Client: The target is an archaeal DUF2958 domain-containing protein: MSRKFCDLSSKDLALLPALTFDHSCIGQEIIFMHLYNKKGMNWYLAEYGPISKRFFGFFENKTDGLTSGQCRYEEILAWAKKGPDWEPLIDESWRPVAAGEIPILVEYIKLMILQPDLT

The starting minibinder is: MDRFIFKVRDNRLYVFRERGDRYQLVHAAKIKKVDDKLVENLRKMKNMEFEKLKERLEEILKAQ

Where do they meet?

Consultant: Binder residues 21 to 25, a loop and the third strand, run along the target's strand from Asp64 to Gln70. The binder's first two strands cover the target helix around Leu111 and Met112, while its first strand and first helix meet the target's tail, Leu118 and Thr119. All structures and effects here come from comparing computed models, not from measurement.

Client: Does mutating binder aspartate 21 to phenylalanine impair binding?

Consultant: No, it improves predicted binding. This loop position gives up a salt bridge to target Arg54 but keeps its backbone hydrogen bond and packing with target Gln70, and binder Arg22 gains contact with target Thr67. The ring may cover Gln70 better than a small acid does. This becomes the baseline.

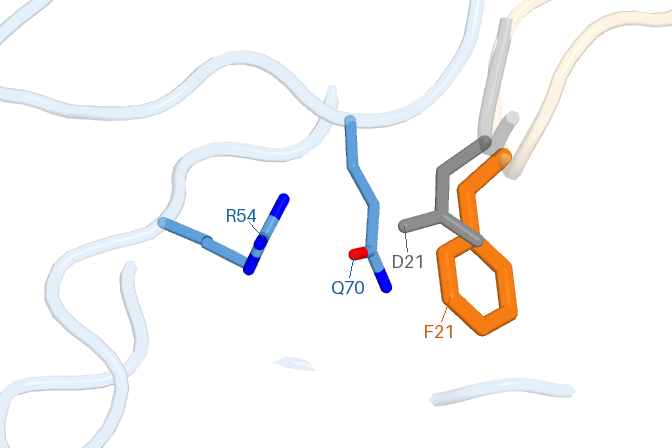
Aspartate 21 to phenylalanine beside target Arg54 and Gln70, with the old side chain gray, the new one orange and target residues blue. Here and below, any dashes link polar atoms that lie close in one sampled model; the text counts only contacts that most of the models share.

Client: Does binding survive phenylalanine 6 to aspartate, arginine 22 to glutamine, leucine 25 to tyrosine and leucine 42 to isoleucine intact?

Consultant: No, it is predicted to weaken greatly, and no reliable complex emerges. In the baseline, binder Phe6 and Leu42 rest against target Leu118, Arg22 pairs with target Glu75, and Leu25 grazes target Tyr108. Losing a charge pair and putting an acid beside a leucine could both hurt.

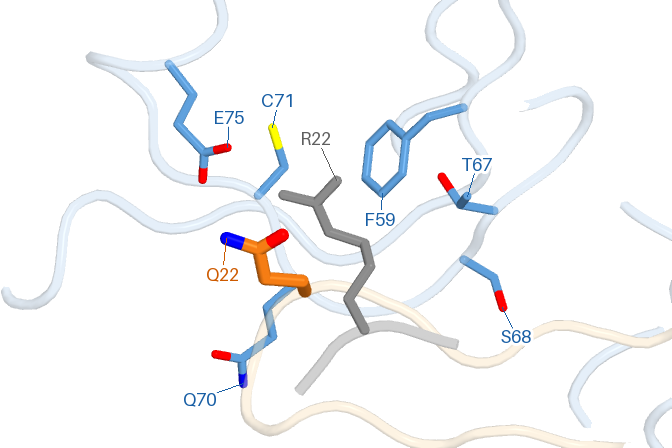
Arginine 22 to glutamine, overlaid on the baseline pose, near target Phe59, Gln70 and Glu75.

Client: Is the variant with phenylalanine 6 to tyrosine and arginine 22 to phenylalanine a downgrade?

Consultant: Yes, a large predicted downgrade, with the binder's placement uncertain. Phenylalanine cannot replace the salt bridge to target Glu75, and tyrosine adds a polar group near target Leu118. Either could be responsible.

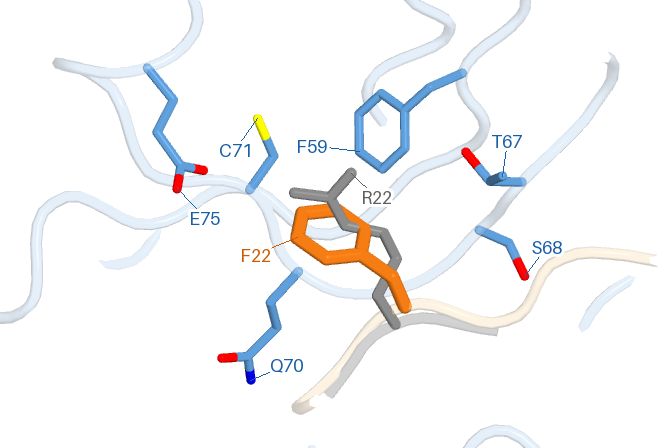
Arginine 22 to phenylalanine among target Phe59, Thr67, Gln70 and Glu75.

Client: Rate valine 8 to alanine, arginine 9 to lysine, tyrosine 23 to asparagine and glutamate 55 to lysine, together, as positive, negative or null for affinity.

Consultant: Strongly positive, by prediction. On the binder's third strand, Asn23 keeps the backbone hydrogen bonds to target Ser68 and Tyr108 and adds packing against target Met112. Binder Lys9 retains the salt bridge to target Glu107, while its packing moves from target Leu114 to Leu111 and Gln115. Binder Ala8 only brushes the tail, and Lys55, on the second helix, makes no lasting contact.

Binder Ile5 and Phe6 also pick up target Asp117, and binder Lys7 trades a hydrogen bond to the target backbone at Leu114 for one at Leu111. Smaller side chains may let the helix and tail settle differently, but no single mutation can take the credit. All four enter the baseline.

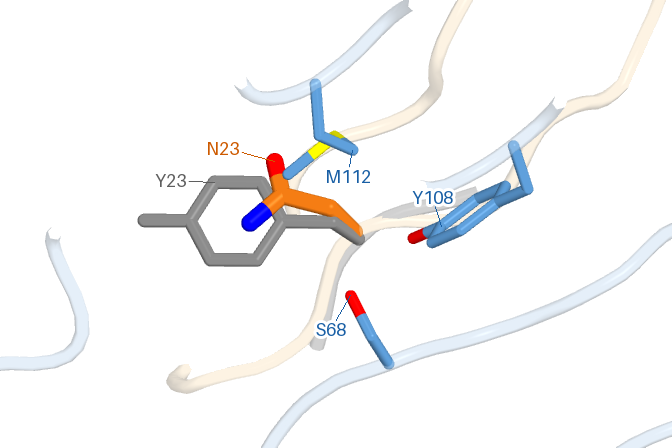
Tyrosine 23 to asparagine with target Ser68, Tyr108 and Met112.

Client: Which way does binding move with leucine 13 to isoleucine, tyrosine 14 to phenylalanine, phenylalanine 21 to leucine and valine 39 to arginine?

Consultant: Downward: modelled binding deteriorates. Binder Phe14 and Leu21 preserve the contacts with target Leu111 and Gln70, respectively. Target Leu118 even gains packing from binder Ile13, Phe6 and Leu42, and a hydrogen bond to its backbone from Arg39. The contacts do not explain the decline.

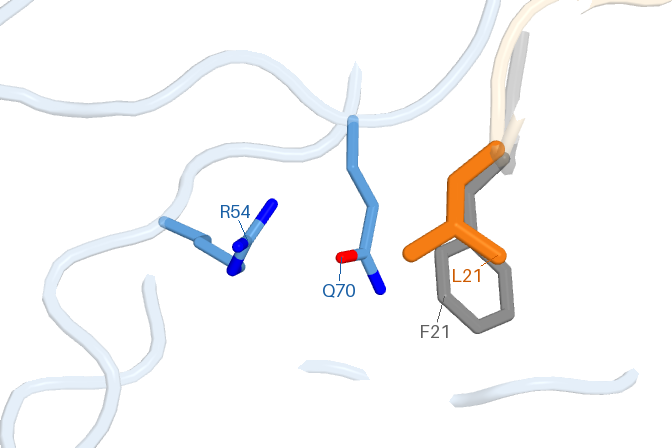
Phenylalanine 21 to leucine beside target Arg54 and Gln70.

Client: Do phenylalanine 21 to tryptophan, glutamine 24 to leucine, leucine 42 to phenylalanine and lysine 46 to glycine impair binding?

Consultant: Yes, predicted binding is severely impaired, leaving no trustworthy arrangement to inspect. Binder Lys46 ordinarily forms a salt bridge with target Asp117 and a hydrogen bond with target Thr119. Glycine removes that side chain and may loosen the first helix, though the other mutations could contribute.

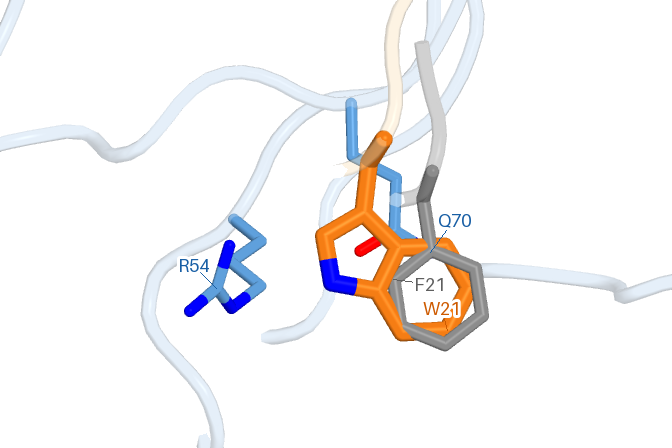
Phenylalanine 21 to tryptophan beside target Arg54 and Gln70.

Client: Does binding survive arginine 43 to tyrosine intact?

Consultant: No, it weakens sharply in the model. This first-helix position still leans on target Thr119, but binder Phe6 loses its hydrogen bond to target Asp117, and binder Lys7 shifts from the target backbone at Leu111 and Gln115 to Leu114. Thr119 ends the target chain, so arginine's positive charge may suit the terminal carboxylate.

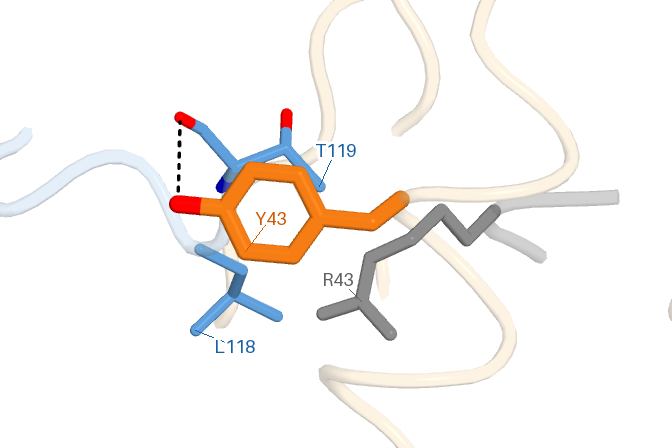
Arginine 43 to tyrosine by target Leu118 and Thr119.

Client: Should lysine 7 to glutamine be considered a downgrade?

Consultant: Yes, a steep computed downgrade, without a dependable bound structure. From the binder's first strand, Lys7 donates hydrogen bonds to the backbone of target Leu111, Met112 and Gln115. Carbonyls exposed at the end of a helix favor a positive group, which probably explains why shorter, neutral glutamine cannot substitute.

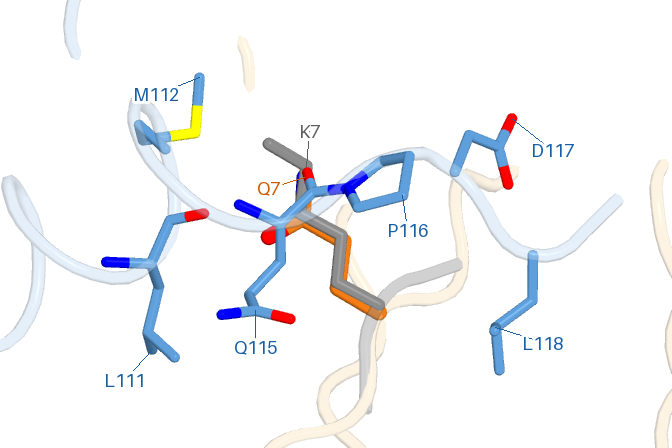
Lysine 7 to glutamine with target Leu111, Met112, Gln115 and Pro116.

Client: How do you rate isoleucine 5 to tryptophan plus lysine 46 to arginine for affinity?

Consultant: Negative, most likely, going by the prediction. Binder Trp5 touches target Asp117 as isoleucine does. Arg46 stays against target Thr119 but loses both the hydrogen bond to it and the salt bridge to Asp117. Gains elsewhere, including binder Phe6 against target Leu118, do not compensate. Lysine's geometry may matter as well as its charge, although tryptophan could share the blame.

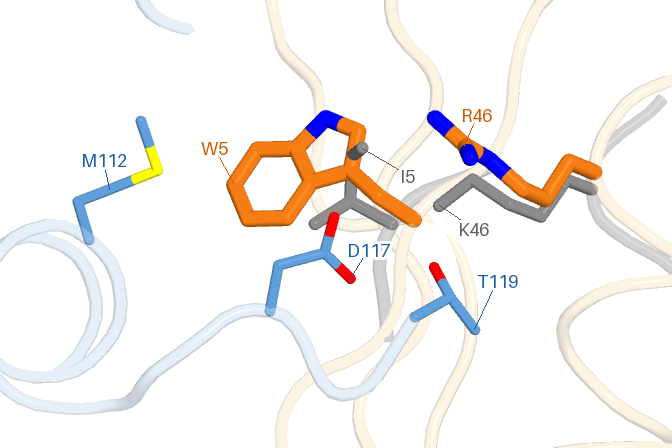
Lysine 46 to arginine and isoleucine 5 to tryptophan near target Met112, Asp117 and Thr119.

Client: For arginine 43 to leucine, what is the direction of any change?

Consultant: Steeply downward for predicted binding. Leucine still lies against target Thr119, so the contacts offer no explanation. As with tyrosine, the missing positive charge is a plausible cause.

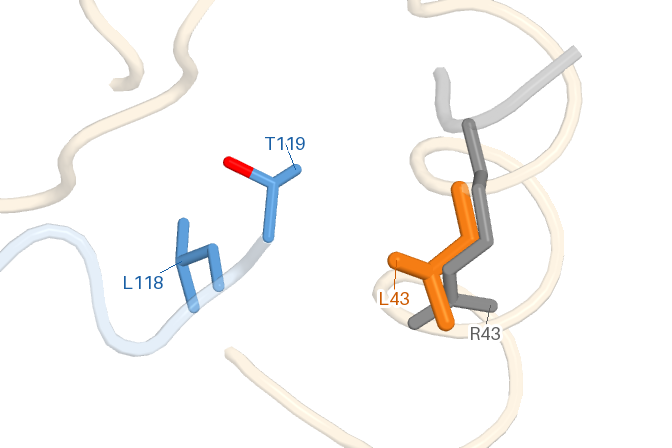
Arginine 43 to leucine by target Leu118 and Thr119.

Client: Do lysine 9 to asparagine, phenylalanine 21 to tyrosine, glutamine 24 to proline and arginine 43 to glutamine impair binding?

Consultant: Yes, expected binding falls greatly, and the model cannot place the binder with confidence. The variant removes the charge that pairs with target Glu107 and the one near target Thr119. Proline, lacking a backbone NH, may also distort the binder strand beside target Thr67.

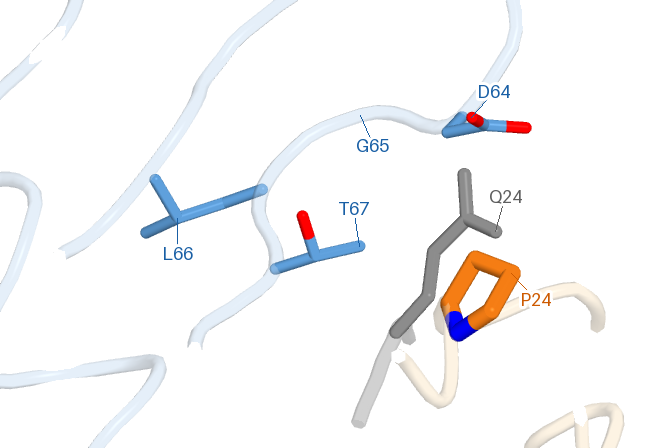
Glutamine 24 to proline along target Asp64 to Thr67.

Client: Does binding come through glutamine 24 to serine and valine 39 to isoleucine intact?

Consultant: Yes, and it is predicted to improve. Binder Ser24 keeps the packing against target Thr67 and adds a hydrogen bond to it; a short hydroxyl side chain seems well matched to a threonine on the neighboring strand. On the binder's first helix, Ile39 meets target Leu118 as valine does, with slightly more nonpolar bulk. Either may help, and both join the baseline.

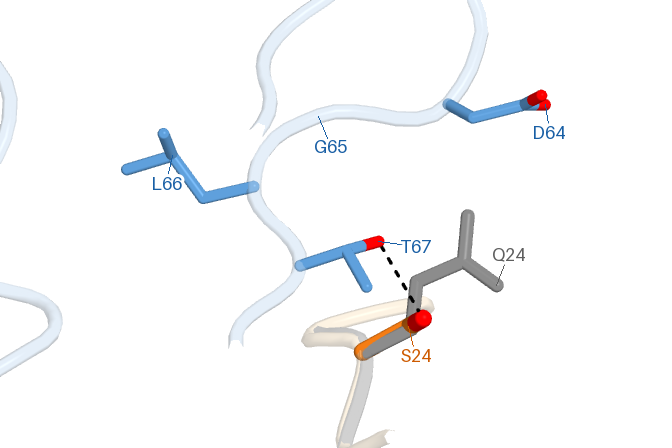
Glutamine 24 to serine along target Asp64 to Thr67.

Client: Would arginine 12 to lysine with lysine 52 to glutamate count as a downgrade?

Consultant: Yes, a major one in the prediction. Neither position, on the second strand and second helix respectively, holds a steady target contact before or after. Yet binder Phe6 loses its hydrogen bond to target Asp117, and binder Lys7 moves from target Gln115 to Leu114. The effect looks indirect, and its cause is unclear.

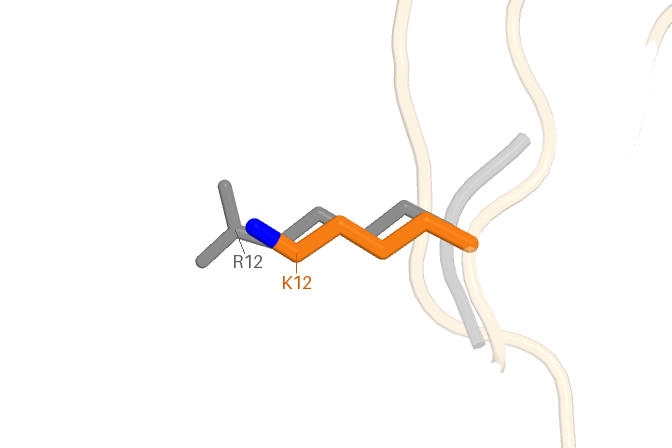
Arginine 12 to lysine, with no target residue near enough to draw.

Client: Rate phenylalanine 21 to aspartate, asparagine 23 to glutamate, serine 24 to threonine and isoleucine 39 to arginine for affinity.

Consultant: Strongly negative, as computed, with no well-defined docking. Three mutations alter the segment facing target Thr67, Ser68 and Gln70, one undoing the earlier gain at position 21. The fourth puts a charge where isoleucine meets target Leu118. Their effects cannot be separated.

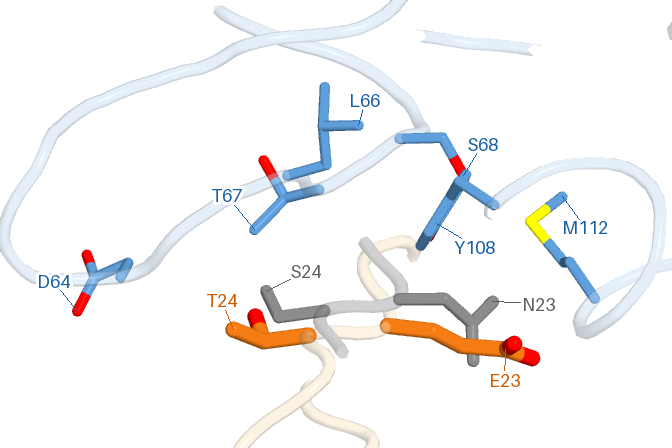
Asparagine 23 to glutamate and serine 24 to threonine near target Thr67, Ser68, Tyr108 and Met112.

Client: Which direction does binding take with isoleucine 5 to histidine, lysine 7 to tyrosine, lysine 9 to alanine and lysine 46 to leucine?

Consultant: Far downward in the model, which settles on no convincing complex. In the baseline, these lysines hold the target's helix end, Glu107 and Asp117, respectively. Removing all three probably strips away much of the polar anchoring.

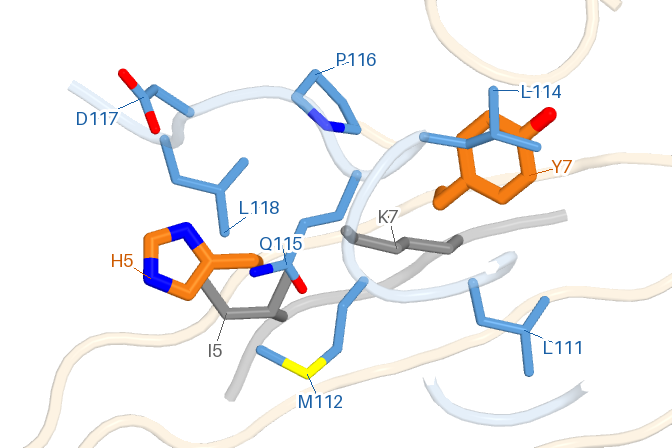
Lysine 7 to tyrosine and isoleucine 5 to histidine near target Leu111, Met112, Gln115 and Asp117.

Client: Is binding impaired by lysine 7 to isoleucine, phenylalanine 21 to serine, arginine 22 to histidine and leucine 42 to glutamine?

Consultant: Yes, heavily, according to the prediction, and the new contacts are too uncertain to read. Isoleucine's side chain cannot hydrogen-bond to the target's helix end, and histidine is unlikely to match arginine's reach to target Glu75. Both are plausible contributors.

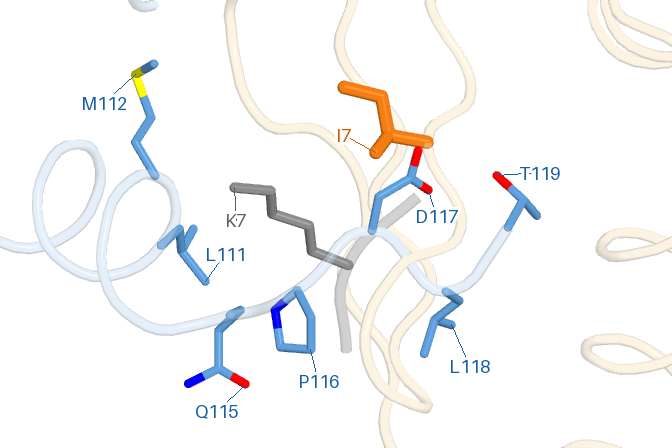
Lysine 7 to isoleucine, overlaid on the baseline pose, near target Leu111, Met112 and Gln115.

Client: Does binding survive lysine 9 to asparagine and leucine 42 to glutamate intact?

Consultant: No, it is expected to weaken greatly, with no clear binding position. Asparagine cannot form the salt bridge to target Glu107, and glutamate brings negative charge to where leucine skims the target's already acidic tail. Either could account for it.

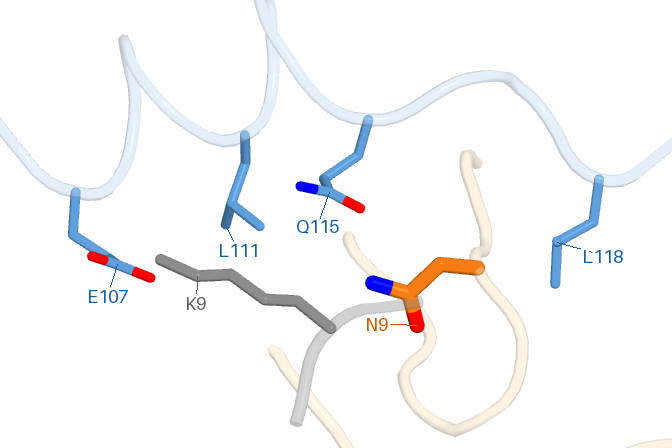
Lysine 9 to asparagine, overlaid on the baseline pose, near target Glu107, Leu111 and Gln115.

Client: Which design is best overall?

Consultant: The one combining valine 8 to alanine, arginine 9 to lysine, aspartate 21 to phenylalanine, tyrosine 23 to asparagine, glutamine 24 to serine, valine 39 to isoleucine and glutamate 55 to lysine. Its interface is confidently modelled, and its predicted binding is far better than the starting design's: MDRFIFKAKDNRLYVFRERGFRNSLVHAAKIKKVDDKLIENLRKMKNMEFEKLKKRLEEILKAQ

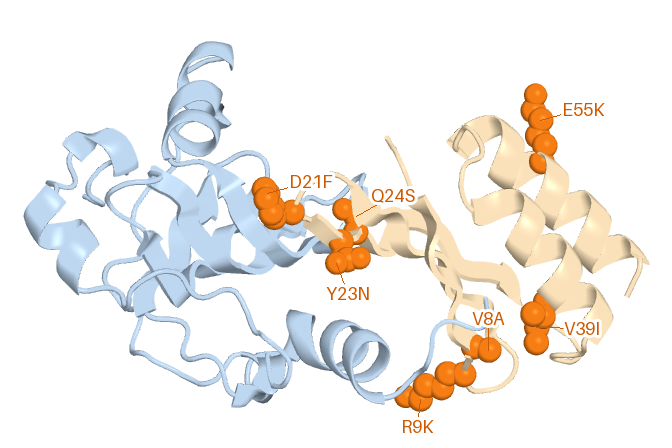
The final complex, with the target pale blue, the binder pale orange and side chains that differ from the start as orange spheres.

Client: What does this target want from a binder?

Consultant: The predictions favor three anchors. Along the target's strand, they favor backbone pairing from binder residues 21 to 25, with phenylalanine at 21, arginine at 22 reaching target Glu75, and compact polar residues at 23 and 24.

At the target's helix, they favor binder Lys7 bonding to exposed carbonyls, Lys9 pairing with target Glu107, and the rings of binder Tyr14 and Phe16 over target Leu111.

At the tail, they favor backbone bonds from binder Phe6, nonpolar Ala8 and Ile39 against target Leu118, Lys46 bridging target Asp117 and Thr119, and Arg43 beside that terminus.

Only the binder's Lys7, Phe21 and Arg43 are supported by single mutations; the rest is inferred from contacts and combined changes. The predictions argue against neutralizing the binder's interface lysines and arginines, placing acids near the target's tail, or putting proline in the pairing strand. They also caution against assuming that a conservative or remote mutation is harmless.